The target is a nuclear transport factor 2 family protein from Sphaerisporangium.

Target sequence: MDVIERYFQVAQRQDHEGVAACFSEDGVVVDEGRAYRGRPEIQGWREATAGTWTYTVTVLDTEHLGGQEYKAHTLVRGDFPGGEVKLTFRFTLRDGLIARLHIGEQP

Starting nanobody binder, numbered sequentially along the chain: QVQLQESGGGLVQAGGSLRLSCVASGRSISERILVWFRQAPGKERKFVAAIMYGGTKYAESVKGRFTISRDNAKNTVHLQMNSLKPEDTAVYYCHSGSLFSSDGYWGKGTQVTVSS

The two are predicted to dock like this:
Amino acid sequence: MDVIERYFQVAQRQDHEGVAACFSEDGVVVDEGRAYRGRPEIQGWREATAGTWTYTVTVLDTEHLGGQEYKAHTLVRGDFPGGEVKLTFRFTLRDGLIARLHIGEQP
Amino acid sequence: QVQLQESGGGLVQAGGSLRLSCVASGRSISERILVWFRQAPGKERKFVAAIMYGGTKYAESVKGRFTISRDNAKNTVHLQMNSLKPEDTAVYYCHSGSLFSSDGYWGKGTQVTVSS
């Protein structure tokens, strides 16, 4: 199972330690312009959710951008405003782990 | 580096209207969940309304009376509050977060007081 597939699997289970483990030790998540650096901060990013929204993430397709860069196009459905949104997860991999993840609306 | 600043609060008679604004500086809010919360004296902070990716959601107690909107060109979120009631009295807070984390940026709040 590649690390991108594992990321989505453990994230859906709310396995916050498992999410952090998908990243390199110096890995970075950028979520809404805020950066979380290193596994402890990345775990904290996931743990900070107060259960405000309940949602599922469906990967619609994955695109190789060249080199170690990948894009996952996702559909998120849940009880947040609008009930659904398409988000792009852009991964930069290094040594089989995620070095950088950027989450945003299209493309 | 995002800073949020609320404005538009004040004293109003029951049945009146107010329009709150929350101006973000530093970064665009177009991809963010923007949420209004309110906190009455001695009570927990409560959800009022949220806007995200063209969708909106309201607490039942304000549905039909309050409208949240977003002006991406001005990096601003508004809360139009109509048919105000004394129980709407609270400090109103603007919050910018993401779908995946409630850890985000908070404004300092603006007081709304509705007299009977």

All structures and binding changes here are computed predictions, not laboratory measurements.

Binder G97, in CDR3, only grazes target E32. Does G97->E give better predicted affinity than the reference, the best design so far (here the starting one)?

Yes, better predicted affinity. E97 hydrogen-bonds to target W53, a link glycine has no side chain to make, and this probably outweighs the contacts binder S98 loses with target D31 and E32. The variant becomes the reference.

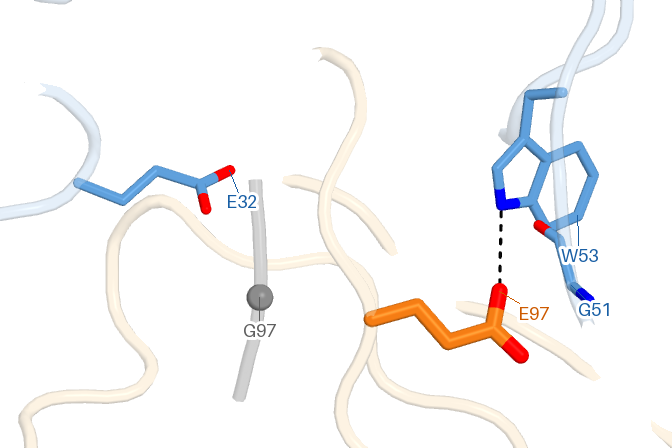
G97->E with target E32, G51 and W53, showing the old side chain in gray, the new in orange and target residues in blue. In every panel, a dashed line is a polar contact in that particular model; a bond that most other predictions lack is treated as absent in the text.

Binder S101, in CDR3, rests against target W45. Is the S101->M variant predicted to be a stronger or weaker binder than the reference?

Weaker, by prediction, so S101 stays. Methionine reaches target Y36 as well as W45, but binder F100 loses its contact with W45. The longer side chain may unsettle its neighbour.

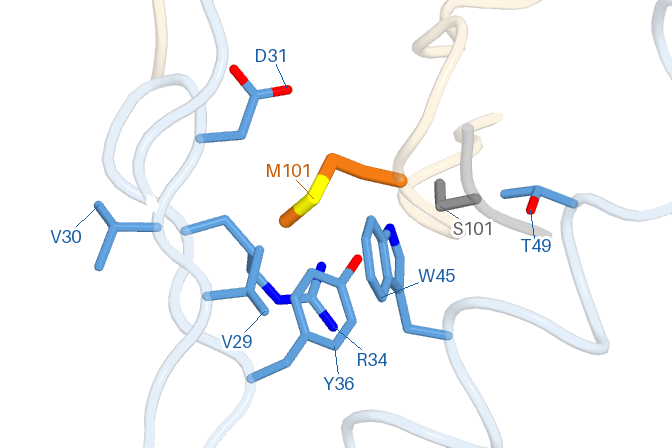
S101->M with target R34, Y36 and W45.

Binder G55, in CDR2, lightly brushes target P81 and G82. Is the binder expected to bind better with G55->Y?

No, it is expected to bind worse. The ring lies against P81 and G82, while binder S101 loses touch with target W45. The added packing may not repay the loss of glycine's backbone freedom, and the mutation is dropped.

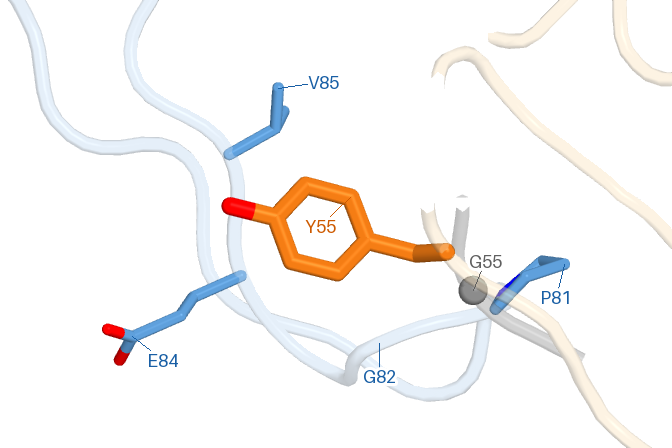
G55->Y with target P81, G82, E84 and V85.

With binder G55 still just skimming target P81 and G82, does G55->Q give better predicted affinity than the reference?

No, poorer predicted affinity. Glutamine meets target V85 and K86 and hydrogen-bonds to the K86 backbone, but other contacts shift: binder I33 leaves target W53, and binder M52 leaves P81. A side chain here seems to disturb the fit, so glycine stays.

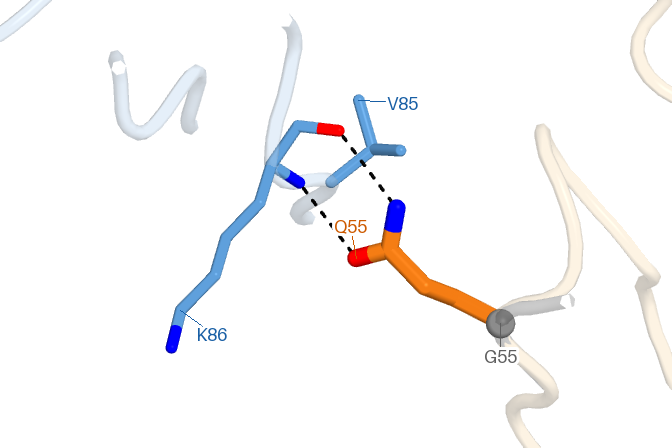
G55->Q with target V85 and K86, the old binder laid onto the new pose.

Binder K57, in CDR2, touches target P81 and hydrogen-bonds to the D79 backbone, while binder S98, in CDR3, hydrogen-bonds to target E32. Is K57->R + S98->R predicted to make a stronger or weaker binder?

A weaker one in the model, and neither mutation is kept. R57 preserves lysine's contacts. R98 touches E32 and bonds to the target's D31 backbone but sits near positively charged target R34, and binder F100 and S101 both lose target W45. Repulsion or crowding could contribute, though the two mutations cannot be judged separately.

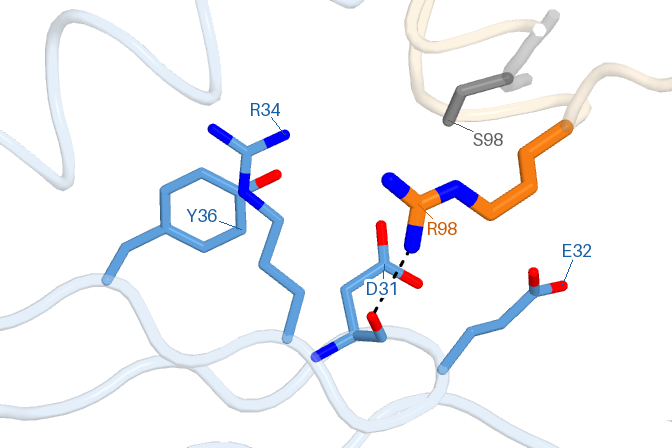
S98->R with target D31, E32, R34 and Y36.

Binder I51, in CDR2, has only marginal contact with target P81. Is predicted binding better with I51->N?

No, predicted binding is worse, and I51 stays. Asparagine is just as marginal at P81, so the contacts offer no explanation. Isoleucine here commonly faces into the nanobody's core, where a polar group might fit poorly.

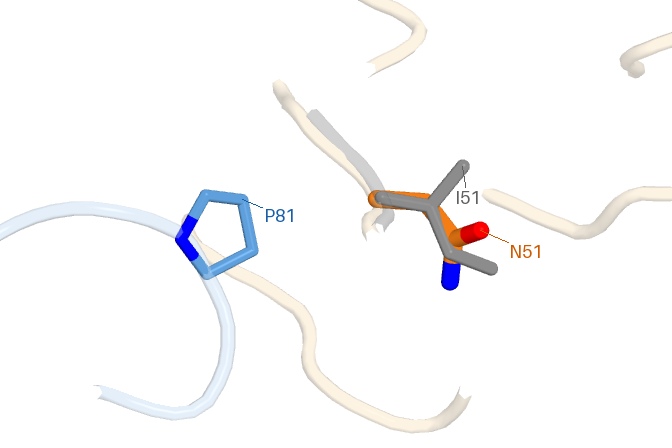
I51->N with target P81.

Does replacing that same isoleucine at the fringe of target P81, through I51->Y, give better predicted affinity?

No, poorer predicted affinity, leaving the reference unchanged. Tyrosine also scarcely reaches P81. Since a small polar residue and a large aromatic one both lose, isoleucine's shape may matter for supporting CDR2.

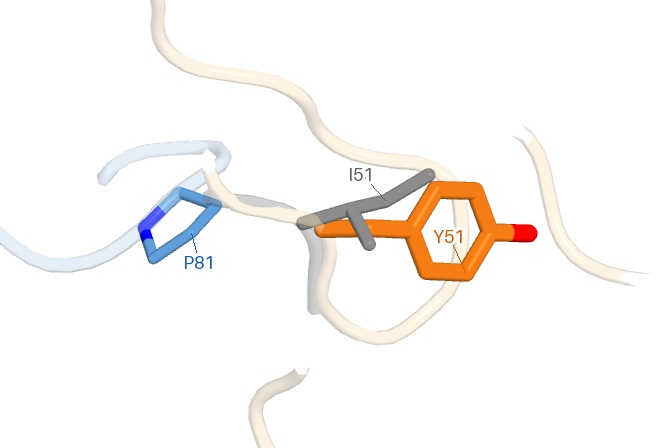
I51->Y with target P81.

Binder R32, in CDR1, lies against target E32 and forms a salt bridge with it. Is the R32->H variant modelled as stronger or weaker than the reference?

Neither, it is modelled as about on par, and R32 is retained. Histidine keeps the packing and hydrogen-bonds to the E32 backbone, which may make up for the missing salt bridge.

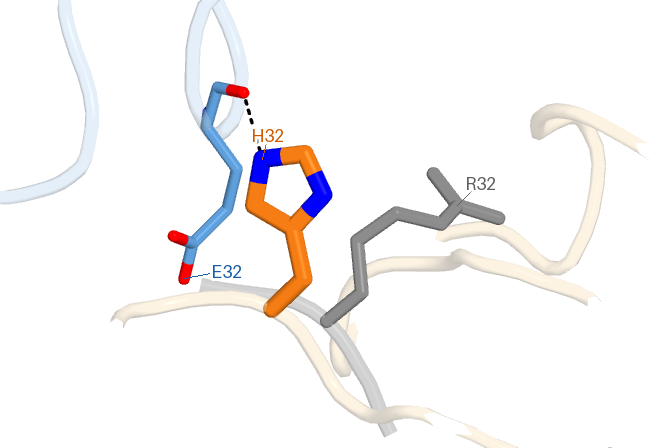
R32->H with target E32.

Binder L99, in CDR3, nestles against target Y55 and F80. Is the binder predicted to bind better with L99->H?

No, it is predicted to bind far worse, and the mutation is discarded. The variant has no reliable bound arrangement from which to read contacts. A polar ring is probably a poor substitute for leucine on this hydrophobic, aromatic surface.

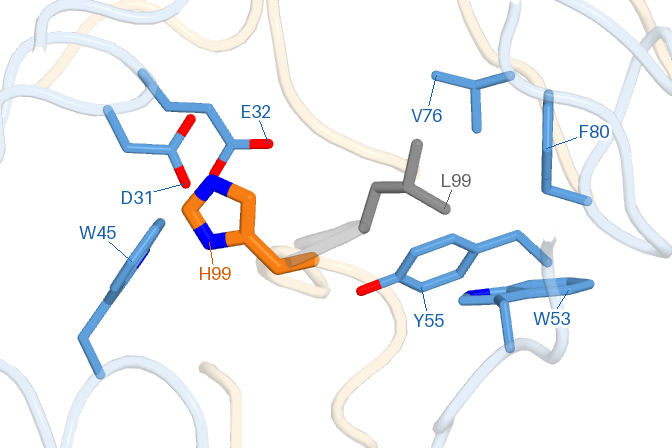
L99->H laid onto the earlier design's pose, with target W53, Y55, V76 and F80.

Binder S102, in CDR3, touches target A48, hydrogen-bonds to the backbones of G44 and E47, and shares a backbone-to-backbone bond with W45. Does S102->G give better predicted affinity?

Yes, better predicted affinity, making this the new reference. Of those contacts only the W45 bond remains, but the backbone of binder L99 gains a hydrogen bond to target Y55. Glycine may let the loop settle more comfortably beside the target's helix.

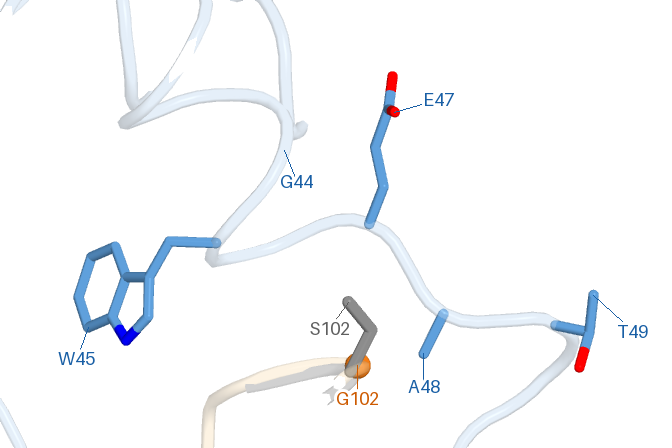
S102->G with target G44, W45, E47 and A48.

Binder S98 hydrogen-bonds to target E32. Is the S98->G variant expected to be stronger or weaker than the reference?

It is expected to be stronger, and is carried forward. G98 hardly touches target E32 and W53, but the backbone of binder L99 now bonds to E32 instead of target Y55. In CDR2, binder M52 gains target V85 and binder Y53 gains target L87. Room and flexibility seem more useful here than serine's hydroxyl.

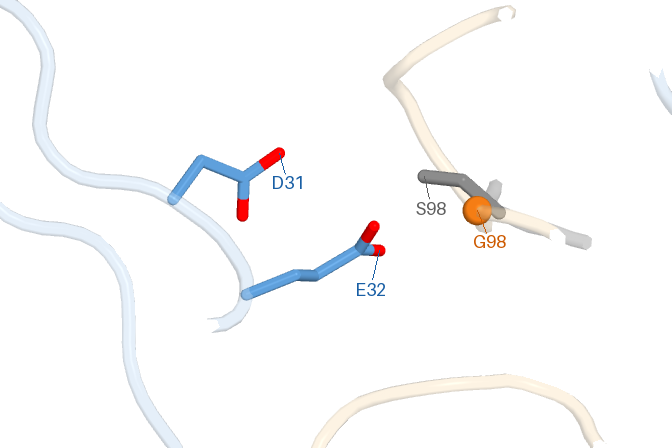
S98->G with target D31 and E32.

Binder G54, in CDR2, makes no lasting contact with the target. Is predicted binding better with G54->R?

Yes, predicted binding is better, and R54 joins the reference. The arginine has no consistent partner either, so direct contacts do not explain the gain. Longer-range attraction to the acidic target is one possibility.

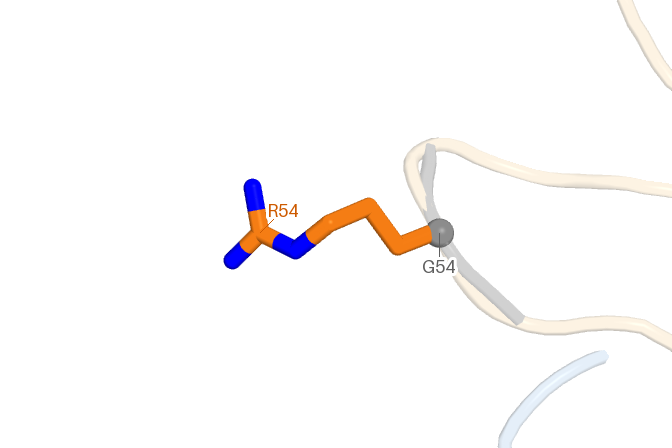
G54->R, with no target residue close enough to be drawn.

Binder E31, in CDR1, rests on target E32. Does E31->R give better predicted affinity than the reference?

No, poorer predicted affinity, so E31 stays. Arginine forms salt bridges with target D31 and E32 and bonds to the target's I103 backbone. However, binder M52 loses target V85 and binder Y53 loses target L87, suggesting that the charge pairing comes at the expense of hydrophobic packing.

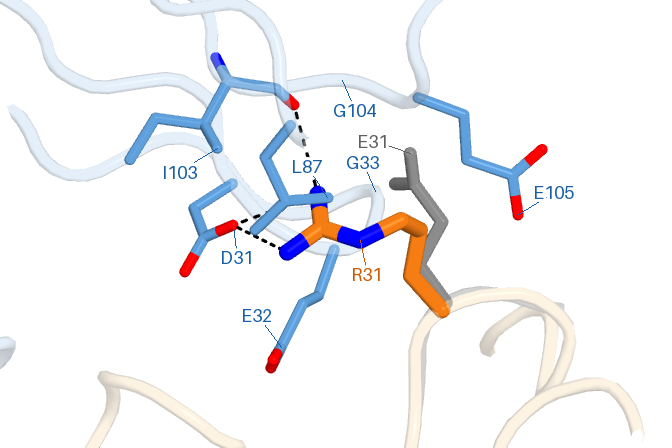
E31->R with target D31, E32, I103 and E105.

Binder M52, in CDR2, sits against target F80, P81 and V85, while binder G104, in CDR3, has no regular target contact. Is M52->F + G104->E predicted to make a stronger or weaker binder?

A stronger one, by prediction, and both mutations enter the reference. F52 covers the same three residues, and E104 has no stable partner. Elsewhere, binder R27 gains a hydrogen bond to target Y36 and binder K57 reaches target W53. A rigid ring plausibly suits the nonpolar patch, but neither mutation can be credited alone.

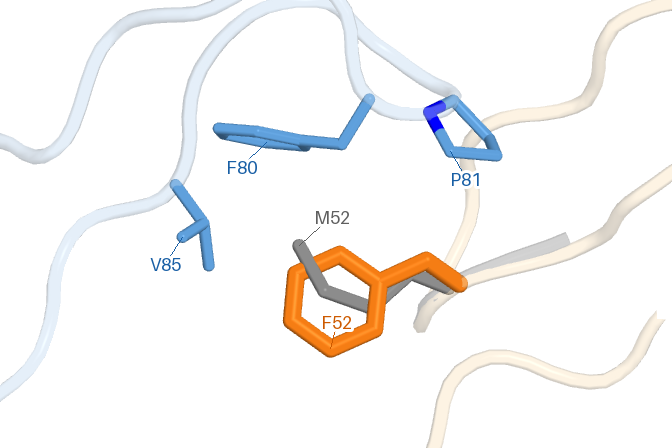
M52->F with target F80, P81 and V85.

Binder L99 packs against target Y55 and F80, and its backbone bonds to target E32. Is the binder expected to bind better with L99->S?

No, it is expected to bind far worse, so leucine stays. Serine keeps the backbone bond and adds another hydrogen bond to E32, but the aromatic packing disappears. Binder F100 also loses target V57 and its own bond to E32. As with histidine, polarity seems unable to replace leucine's hydrophobic fit.

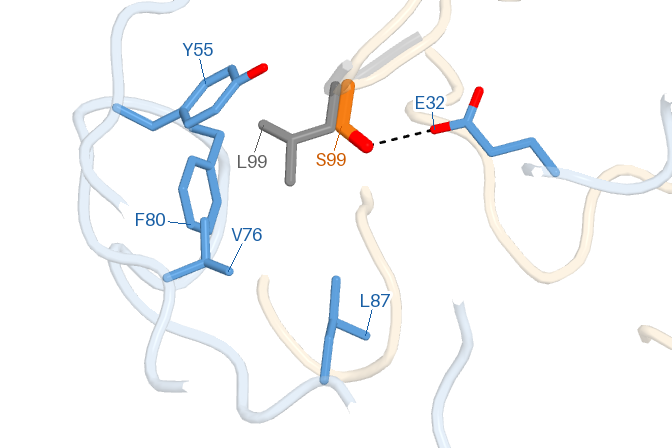
L99->S with target E32, Y55, V76 and F80.

Binder F100, in CDR3, fills a pocket of target W45, Y55, V57, L87, F89 and I103, with its backbone bonded to target E32. Does F100->L give better predicted affinity?

No, poorer predicted affinity, and F100 is kept. Leucine holds on to Y55, F89, I103 and the E32 bond, and adds a backbone bond to target R46, but misses W45, V57 and L87. It is probably too small for the pocket.

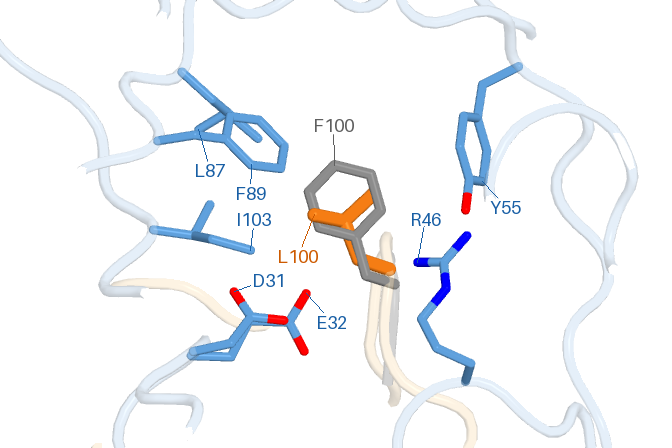
F100->L with target Y55, L87, F89 and I103.

Binder R32 still packs against target E32 and pairs with its charge. Is the R32->Y variant modelled as stronger or weaker than the reference?

It is modelled as far weaker and is set aside. Tyrosine only packs against E32, and binder R27, K57 and F100 each lose a contact. Histidine also gave up the salt bridge, with little effect in an earlier reference, but supplied a hydrogen bond. The likelier problem is having no polar link to E32 at all, perhaps worsened by the bulky ring.

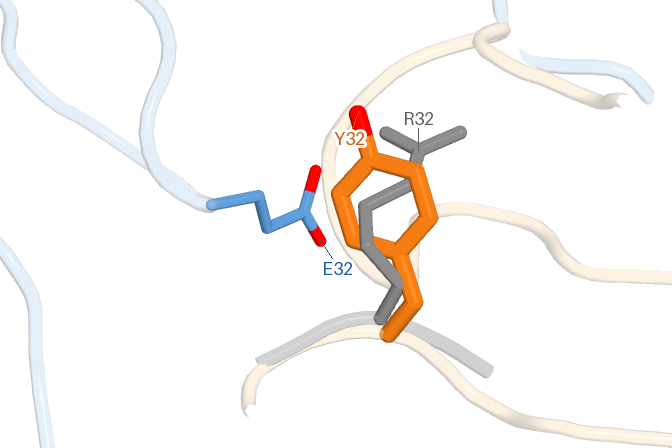
R32->Y with target E32.

Binder G55 remains at the very edge of target P81 and G82. Is predicted binding better with G55->D?

No, predicted binding is worse, and the reference stands. Aspartate presses against both residues, while binder R32 loses its packing on target E32 and binder K57 leaves target W53. Aromatic, polar and acidic replacements all lose here, which suggests that the loop needs glycine's flexibility or small size.

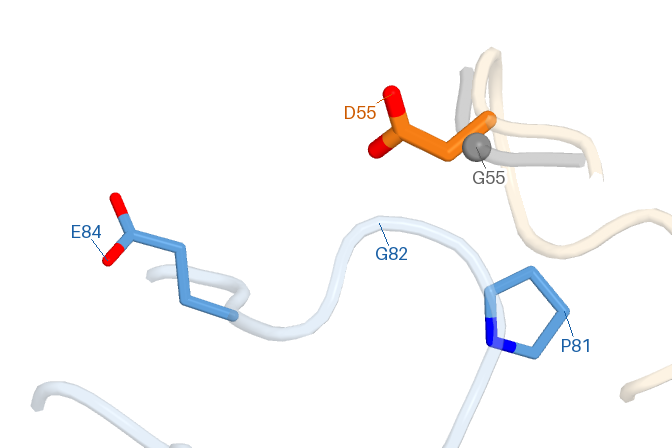
G55->D with target P81, G82 and E84.

The best design overall carries M52->F + G54->R + G97->E + S98->G + S102->G + G104->E. It is predicted to bind far better than the starting nanobody, with a confidently modelled interface.

Final sequence: QVQLQESGGGLVQAGGSLRLSCVASGRSISERILVWFRQAPGKERKFVAAIFYRGTKYAESVKGRFTISRDNAKNTVHLQMNSLKPEDTAVYYCHSEGLFSGDEYWGKGTQVTVSS

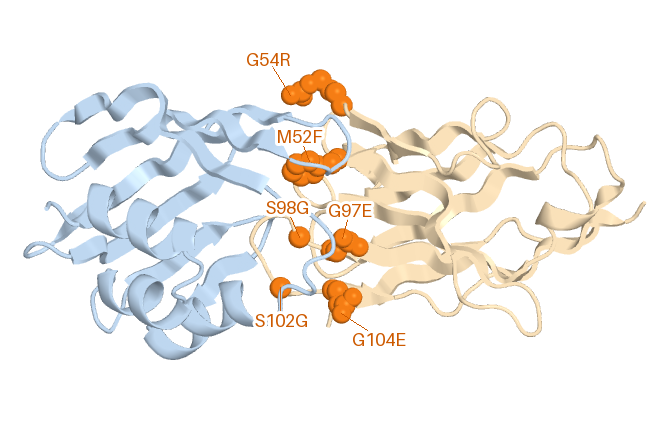
The whole final complex, with the target in pale blue, the binder in pale orange and the side chains that differ from the start as orange spheres.

For this target, the predictions favor a hydrophobic anchor in CDR3: leucine at binder 99 against target Y55 and F80, and a large aromatic at 100 in the pocket lined by target W45, Y55, V57, L87, F89 and I103. Around it they favor glycines at binder 98 and 102, a small serine at 101, and a glutamate at 97 that hydrogen-bonds to target W53.

In CDR2, they favor nonpolar coverage of target F80, P81 and V85 from binder 52, with Y53 against target V85 and L87, and with I51 and G55 left alone. Arginine suits binder 54 and forms a salt bridge with target E105 in the final model, although that link was not evident when it was introduced. In CDR1, binder 32 appears to need a polar link to target E32, from arginine or histidine.

The predictions disfavor polar residues at binder 99, a smaller side chain at 100, methionine at 101, tyrosine at 32, and new salt bridges that cost hydrophobic packing, as with arginine at 31.